# Editing a minibinder against an archaeal 6-pyruvoyl tetrahydropterin synthase family protein

The target is an archaeal member of the 6-pyruvoyl tetrahydropterin synthase family.

Target sequence: MIGYIRIDGWKAGIKFSAAHIIPEYEKCGRLHGHSYAIHAKVYGNPNEKGIIMDFIHLKNSLKEIAEELDHKILIPEKHKSVKVKKIDDYVELINNGKRYLFPKEDCAFLPVSSTSAESLAHYIADRLACKINEKNITEIEIGLDEGQGQGAWVKRRIEQ

Starting minibinder, 71 residues: MTKKTLILDLDDGRVFRLEPLPNGEASIKFFHDDGRVKFMGIFPSLEAARWVAKALMEMYGANYRVRVEKQ

In silico complex, binder last:
Amino acid sequence: MIGYIRIDGWKAGIKFSAAHIIPEYEKCGRLHGHSYAIHAKVYGNPNEKGIIMDFIHLKNSLKEIAEELDHKILIPEKHKSVKVKKIDDYVELINNGKRYLFPKEDCAFLPVSSTSAESLAHYIADRLACKINEKNITEIEIGLDEGQGQGAWVKRRIEQ
Amino acid sequence: MTKKTLILDLDDGRVFRLEPLPNGEASIKFFHDDGRVKFMGIFPSLEAARWVAKALMEMYGANYRVRVEKQ
Repeated sequence: MIGYIRIDGWKAGIKFSAAHIIPEYEKCGRLHGHSYAIHAKVYGNPNEKGIIMDFIHLKNSLKEIAEELDHKILIPEKHKSVKVKKIDDYVELINNGKRYLFPKEDCAFLPVSSTSAESLAHYIADRLACKINEKNITEIEIGLDEGQGQGAWVKRRIEQ
Repeated sequence: MTKKTLILDLDDGRVFRLEPLPNGEASIKFFHDDGRVKFMGIFPSLEAARWVAKALMEMYGANYRVRVEKQ
């Protein structure tokens, strides 16, 4: 019988803090900081040992992803209108004619077109899928909360 | 219209210093409680720098007070 295991990101400490601009809604000079929590469900058939996936492996995989984003300015590299240049140790970001210059070490460059909760959840799901080696896993769901009480959920099939 | 340097004092003794630049841009420097100073970037205006500092505070979960730096 197919079942799932889950991680509650707030309770398990799978969290990160980051800042981002959503250019479509950005008023001149607005950058937004959030506390995020990553929730996960992993679907599959129990293996010979009756296990869908080792909880420690799942938690560590999610913590690695969270650590890559933690205390970073999230840069959407595939955004249509935001211009991003890496200049020595700095990043120049131009949005609506306004120039921002950030230390490069403070940025996370993401292959995404948006830093919305939905887009980030999809990115996180893709990253988790790459860390899953278990053959009995069929699908994952990722929830990404922007503070408590609101977030986005996405589904990702695991191709075997 | 004279722009003045703003100081954001964090509850734990750390400080953001938001300095207007001659071309209308503004810089942010972050002062650690151990004396280290980090350059946090250049932004299109003092108003933009205030928004960036607020976002950084939200990221760190810190409370702060704003004051104008005296001459």

The site has two patches. One includes the target's Tyr90 and its stretch from Lys98 to Asp106, where the binder's fourth strand makes a backbone hydrogen bond to Leu101. The other, around the target's Ser17, Arg30 to Gly33, and His71, receives the binder's helix.

All structures and binding outcomes here come from computational prediction, not measurement. Each variant is made from and compared with the parent, the best design so far.

## 1. M59A

Note on M59A: predicted binding goes down. Met59, in the binder's helix, rests against the target's Ser17, Ala18 and His71, and its backbone hydrogen-bonds to Ser17. With alanine the binder cannot be placed reliably, which suggests that the long side chain helps seat the helix. Met59 stays.

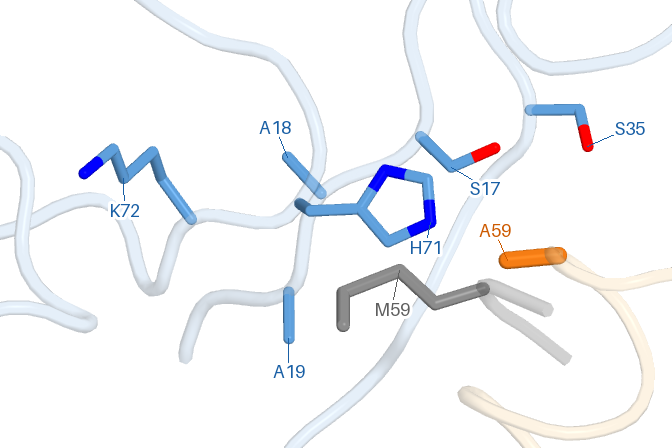
M59A beside target Ser17, Ala18, Ala19 and His71, with the old side chain gray, the new one orange and target residues blue. Dashes in these pictures mark polar contacts in a single prediction; the text goes by what most predictions agree on, which may be fewer bonds.

## 2. W51A

W51A, when placed in the parent, unfavorably shifts modelled binding. The binder's helical Trp51 lies against target Arg30, and without it the pose becomes uncertain. A broad aromatic ring makes a good partner for arginine, and a methyl group probably cannot replace that surface. The edit is dropped.

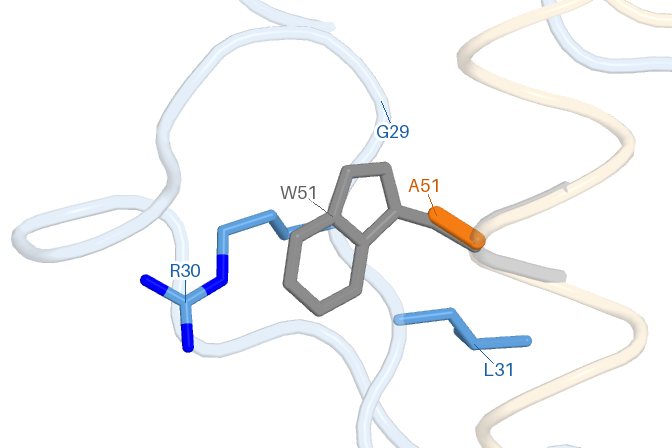
W51A, laid onto the parent's pose, near target Gly29, Arg30 and Leu31.

## 3. M59F

In a word, the prediction for M59F is worse. No dependable pose replaces methionine's fit against target Ser17, Ala18 and His71. Phenylalanine is also large and nonpolar, so its rigid shape may be the difficulty. The parent stands.

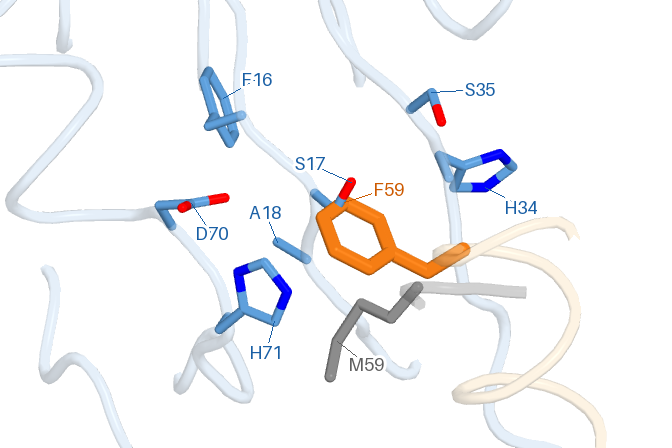
M59F, laid onto the parent's pose, near target Ser17, Ala18, His34 and His71.

## 4. F43W

F43W, within the binder's fourth strand, is predicted to disfavor binding. Phe43 meets the target's Phe102, whereas the tryptophan variant has no well-defined placement. The larger ring may crowd this part of the interface, and it is not kept.

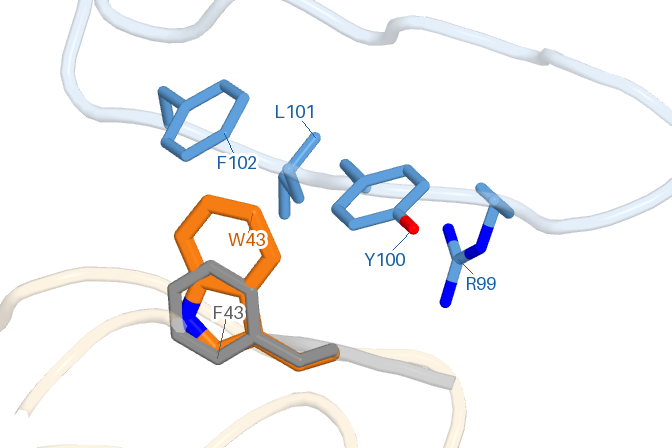
F43W, laid onto the parent's pose, beside target Arg99 to Phe102.

## 5. Y60Q

Entry for Y60Q. Computed verdict: impaired binder. Tyr60 of the binder's helix leans on target His71, while glutamine leaves the docking in doubt. A smaller, polar amide plausibly offers the histidine ring too little surface. Tyr60 remains.

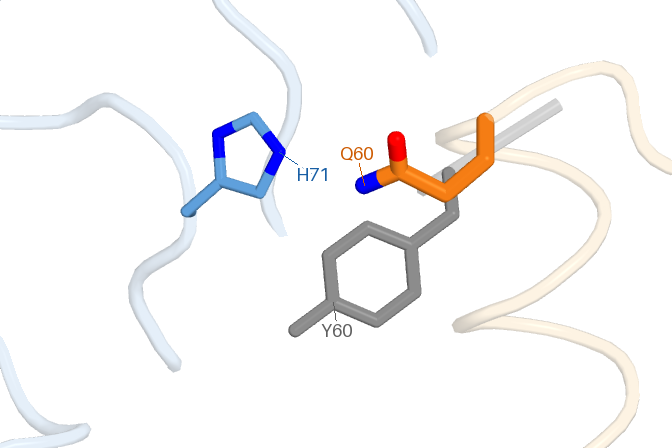
Y60Q next to target His71.

## 6. F39M

Against this target, F39M is predicted to be a worse binder than the parent. Phe39, on the binder's fourth strand, contacts target Tyr90. Methionine gives no trustworthy pose, so the aromatic pairing may help hold this parent in place. The edit is set aside.

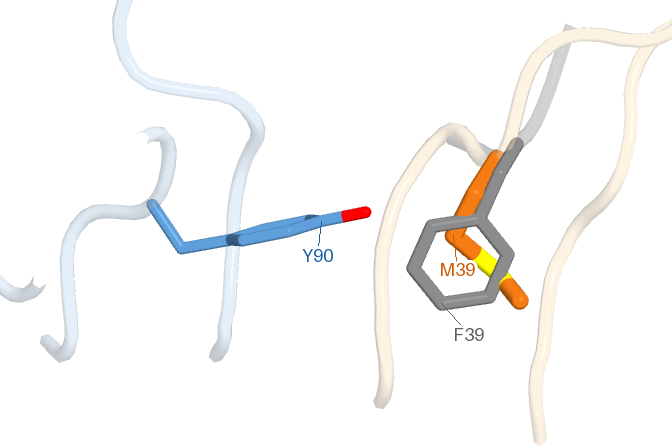
F39M next to target Tyr90.

## 7. G41N

Note on G41N: expected binding goes down. Gly41, on the binder's fourth strand, only grazes target Leu101 and Pro103. With asparagine the complex is poorly defined, perhaps because a side chain has little room where the chains approach. Glycine stays.

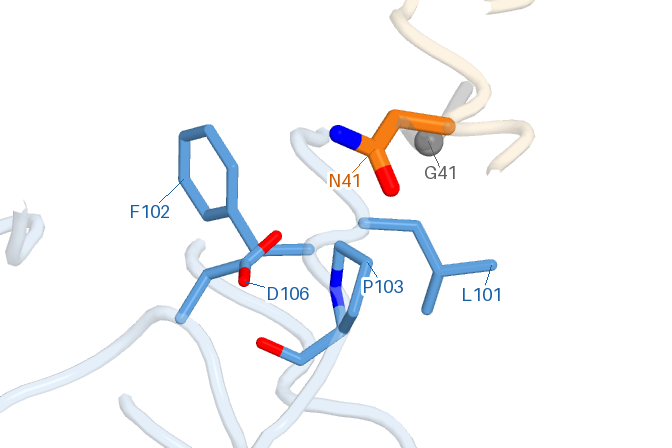
G41N, laid onto the parent's pose, near target Leu101, Phe102, Pro103 and Asp106.

## 8. Y60R

Y60R, when placed in the parent, leaves predicted binding about where it was. Arginine lies against target His71, as tyrosine does. Given the glutamine result, the binder seems to need a long side chain with a flat end here, though not necessarily an aromatic ring. The parent keeps Tyr60.

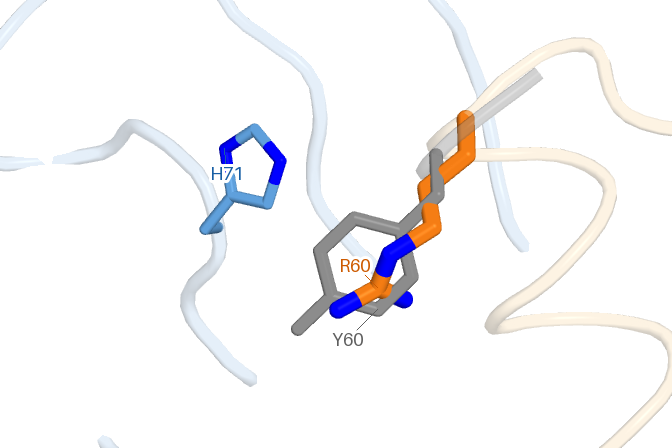
Y60R next to target His71.

## 9. A48D

Summed up in a word, the prediction for A48D is better. Ala48, in the binder's helix, has no consistent target partner. Aspartate rests against target Lys98 and forms a salt bridge with it, while binder Val52 gains contact with target Tyr100. Pairing with the lysine's positive charge is the likely benefit. A48D is carried forward.

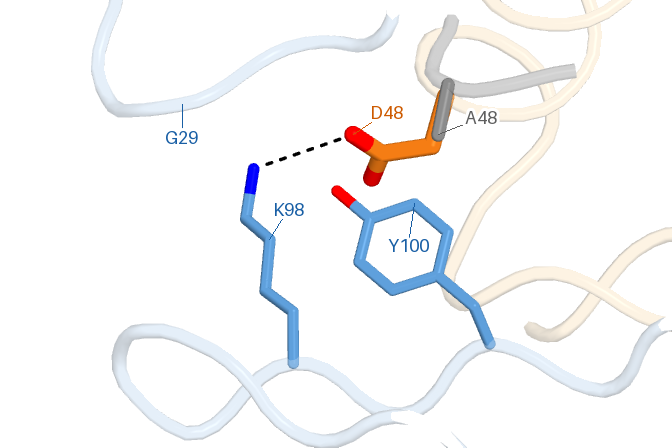
A48D near target Gly29, Lys98 and Tyr100.

## 10. G41N

G41N, within the binding strand of the new parent, strongly disfavors modelled binding. Glycine's light touch on target Leu101 and Pro103 again gives way to an unreliable pose. The added salt bridge apparently cannot offset a side chain here, and the edit is dropped.

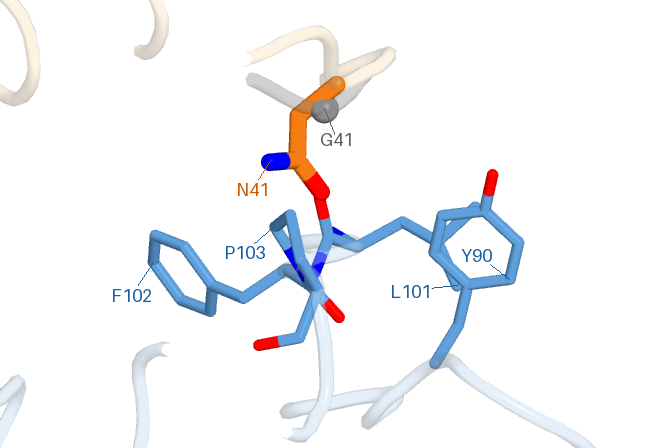
G41N, laid onto the parent's pose, near target Tyr90 and Leu101 to Pro103.

## 11. F30L

Entry for F30L. Predicted verdict: improved binder. On the binder's third strand, neither phenylalanine nor leucine keeps contact with the target. Elsewhere, binder Trp51 gains a hydrogen bond to the backbone of target Leu31 and packing against His32. The smaller side chain may act indirectly, letting the helix settle differently. F30L joins the parent.

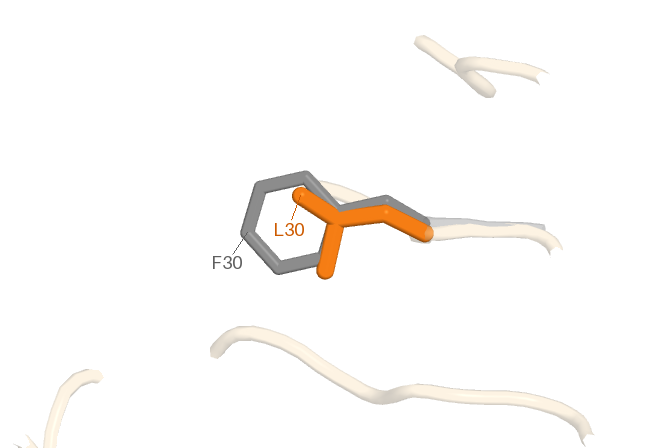
F30L, with no target residue close enough to draw.

## 12. F39M

Against the target, F39M is now predicted to be about as good a binder as the parent. Phenylalanine's packing against target Tyr90 becomes a glancing contact with Tyr90 and Pro103. Unlike the starting design, a parent carrying F30L/A48D may have enough support elsewhere to spare the ring. Without a gain, Phe39 stays.

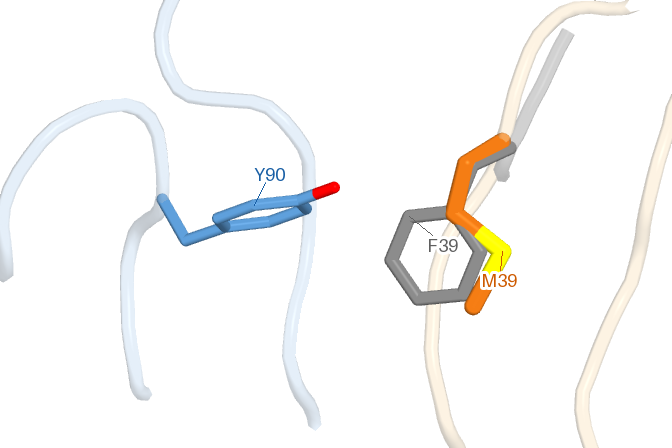
F39M beside target Tyr90.

## 13. M57A

Note on M57A: computed binding goes up. This position in the binder's helix has no lasting target contact before or after, so the contacts do not explain the result. Alanine generally suits helices, and an effect on the binder's own fold is possible. M57A is carried forward.

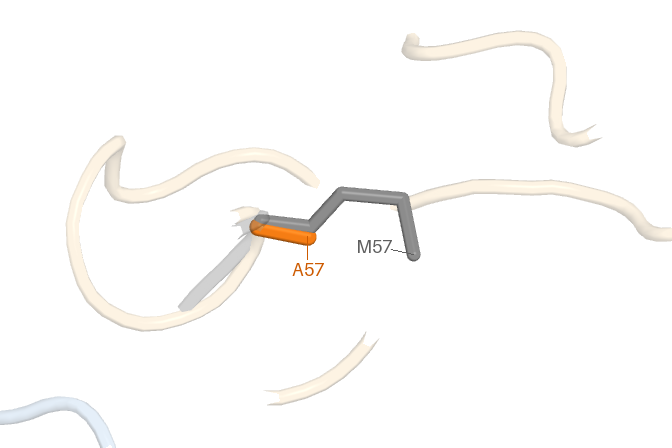
M57A, with no target residue near enough to show.

## 14. M59G

M59G, when placed in the parent, shifts predicted binding sharply for the worse. Binder Met59 now touches target Ala19 as well as Ser17, Ala18 and His71. Glycine yields no convincing pose, probably because it removes that packing and may also loosen the helix. Met59 is retained.

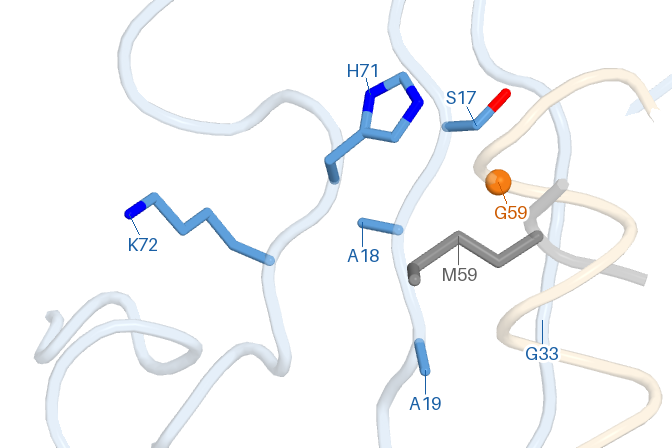
M59G near target Ser17, Ala18, Ala19 and His71.

## 15. M59S

Summed up briefly, the prediction for M59S is far worse. Serine keeps the backbone hydrogen bond to target Ser17 but none of methionine's packing. Along the binder's helix, Val52 loses target Tyr100, Ala55 loses Leu31, and Glu58 loses its hydrogen bond to the Gly33 backbone. A new salt bridge from binder Glu47 to target Arg30 does not compensate. Methionine appears to position much of the helix, and it stays.

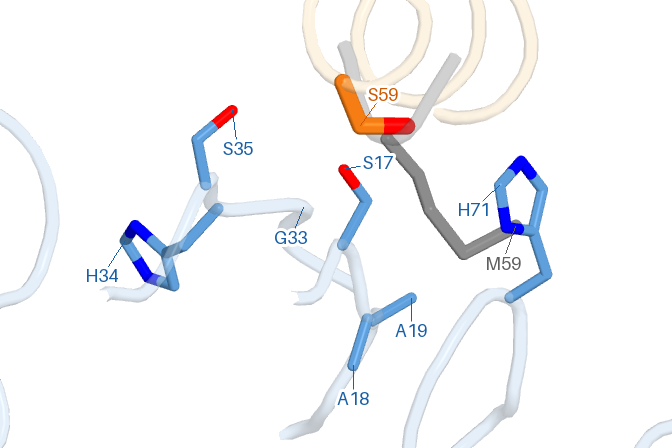
M59S near target Ser17 to Ala19, Gly33 and His71.

## 16. M59Y

M59Y, within the binding helix, strongly disfavors computed binding. Tyrosine reaches target Ser17 and His71 but loses Ala18, Ala19 and the backbone hydrogen bond. Binder Val52 also parts from target Tyr100, and binder Ala55 from Leu31 and His32, as though the ring displaces the helix. The parent is unchanged.

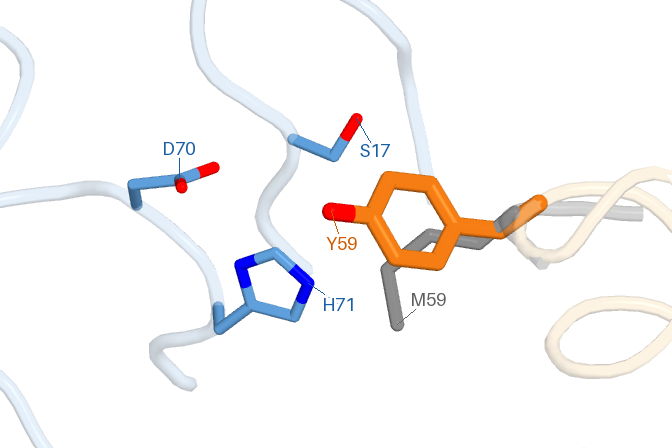
M59Y, with the parent laid onto the new pose, near target Ser17, Asp70 and His71.

## 17. F43A

Entry for F43A. Modelled verdict: improved binder. In this parent, Phe43 on the fourth strand touches target Tyr100 and Phe102, and alanine keeps only Tyr100. Since tryptophan fares worse here, bulk may cost more in crowding than the aromatic contact returns. F43A joins the parent.

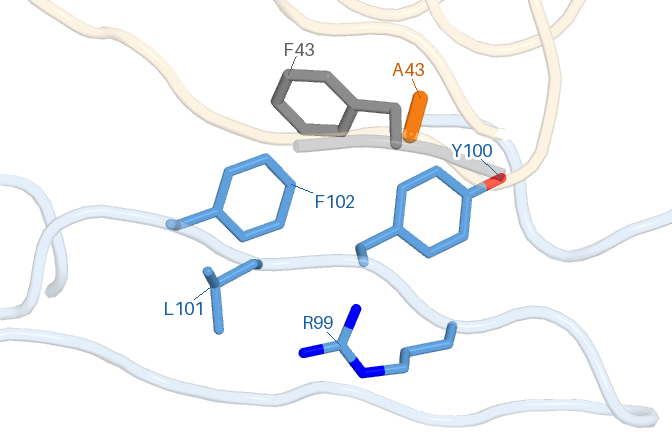
F43A beside target Arg99 to Phe102.

## 18. M59A

Against the target, M59A is predicted to be a far worse binder than this parent. Alanine still meets target Ala18 and Ala19 but loses His71 and Ser17, including the hydrogen bond. It seems too short to span the patch, and is not kept.

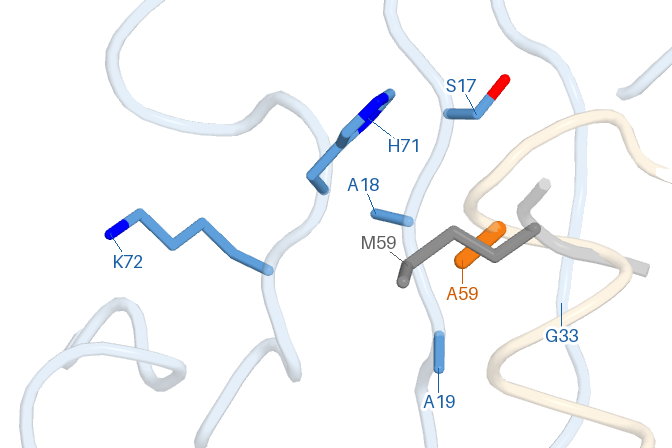
M59A near target Ser17, Ala18, Ala19 and His71.

## 19. M59Y

Note on M59Y: predicted binding goes down steeply. This time tyrosine preserves methionine's backbone hydrogen bond and its contacts with target Ser17, Ala18, Ala19 and His71, so the contacts do not account for the loss. A strained fit of the rigid ring is one possibility. Met59 stays.

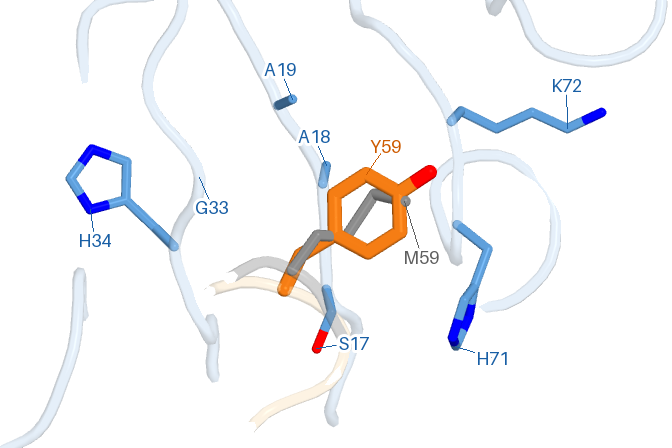
M59Y near target Ser17 to Ala19, His34 and His71.

## The final design and what the target wants

The best design is variant 17, carrying F30L/F43A/A48D/M57A. It is predicted to bind far better than the start, with a confidently modelled interface.

Final sequence: MTKKTLILDLDDGRVFRLEPLPNGEASIKLFHDDGRVKFMGIAPSLEDARWVAKALAEMYGANYRVRVEKQ

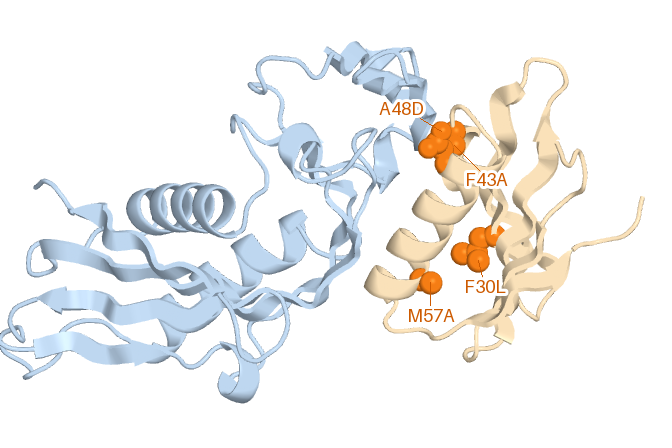
The final complex, with the target pale blue, the binder pale orange and the F30L/F43A/A48D/M57A side chains as orange spheres.

On the binder's helix, the predictions favor a long, flexible, nonpolar methionine at 59, spanning target Ser17 to Ala19 and His71. They also favor tryptophan at 51 against Arg30, aspartate at 48 opposite Lys98, and tyrosine or arginine at 60 against His71.

On the binder's fourth strand, they favor glycine at 41 and a small alanine at 43, flanking Ile42 and its backbone bond to target Leu101. Phenylalanine is the safer choice at 39, although its advantage depends on the parent. Away from the interface, the smaller Leu30 and Ala57 are preferred. Salt bridges from binder Glu25, Lys38 and Glu47 reach target Arg99, the Glu105 and Asp106 pair, and Arg30 respectively, but no variant tests them directly.

The predictions argue against added bulk at binder positions 41 and 43, alanine at 51, glutamine at 60, and either short or aromatic replacements for Met59.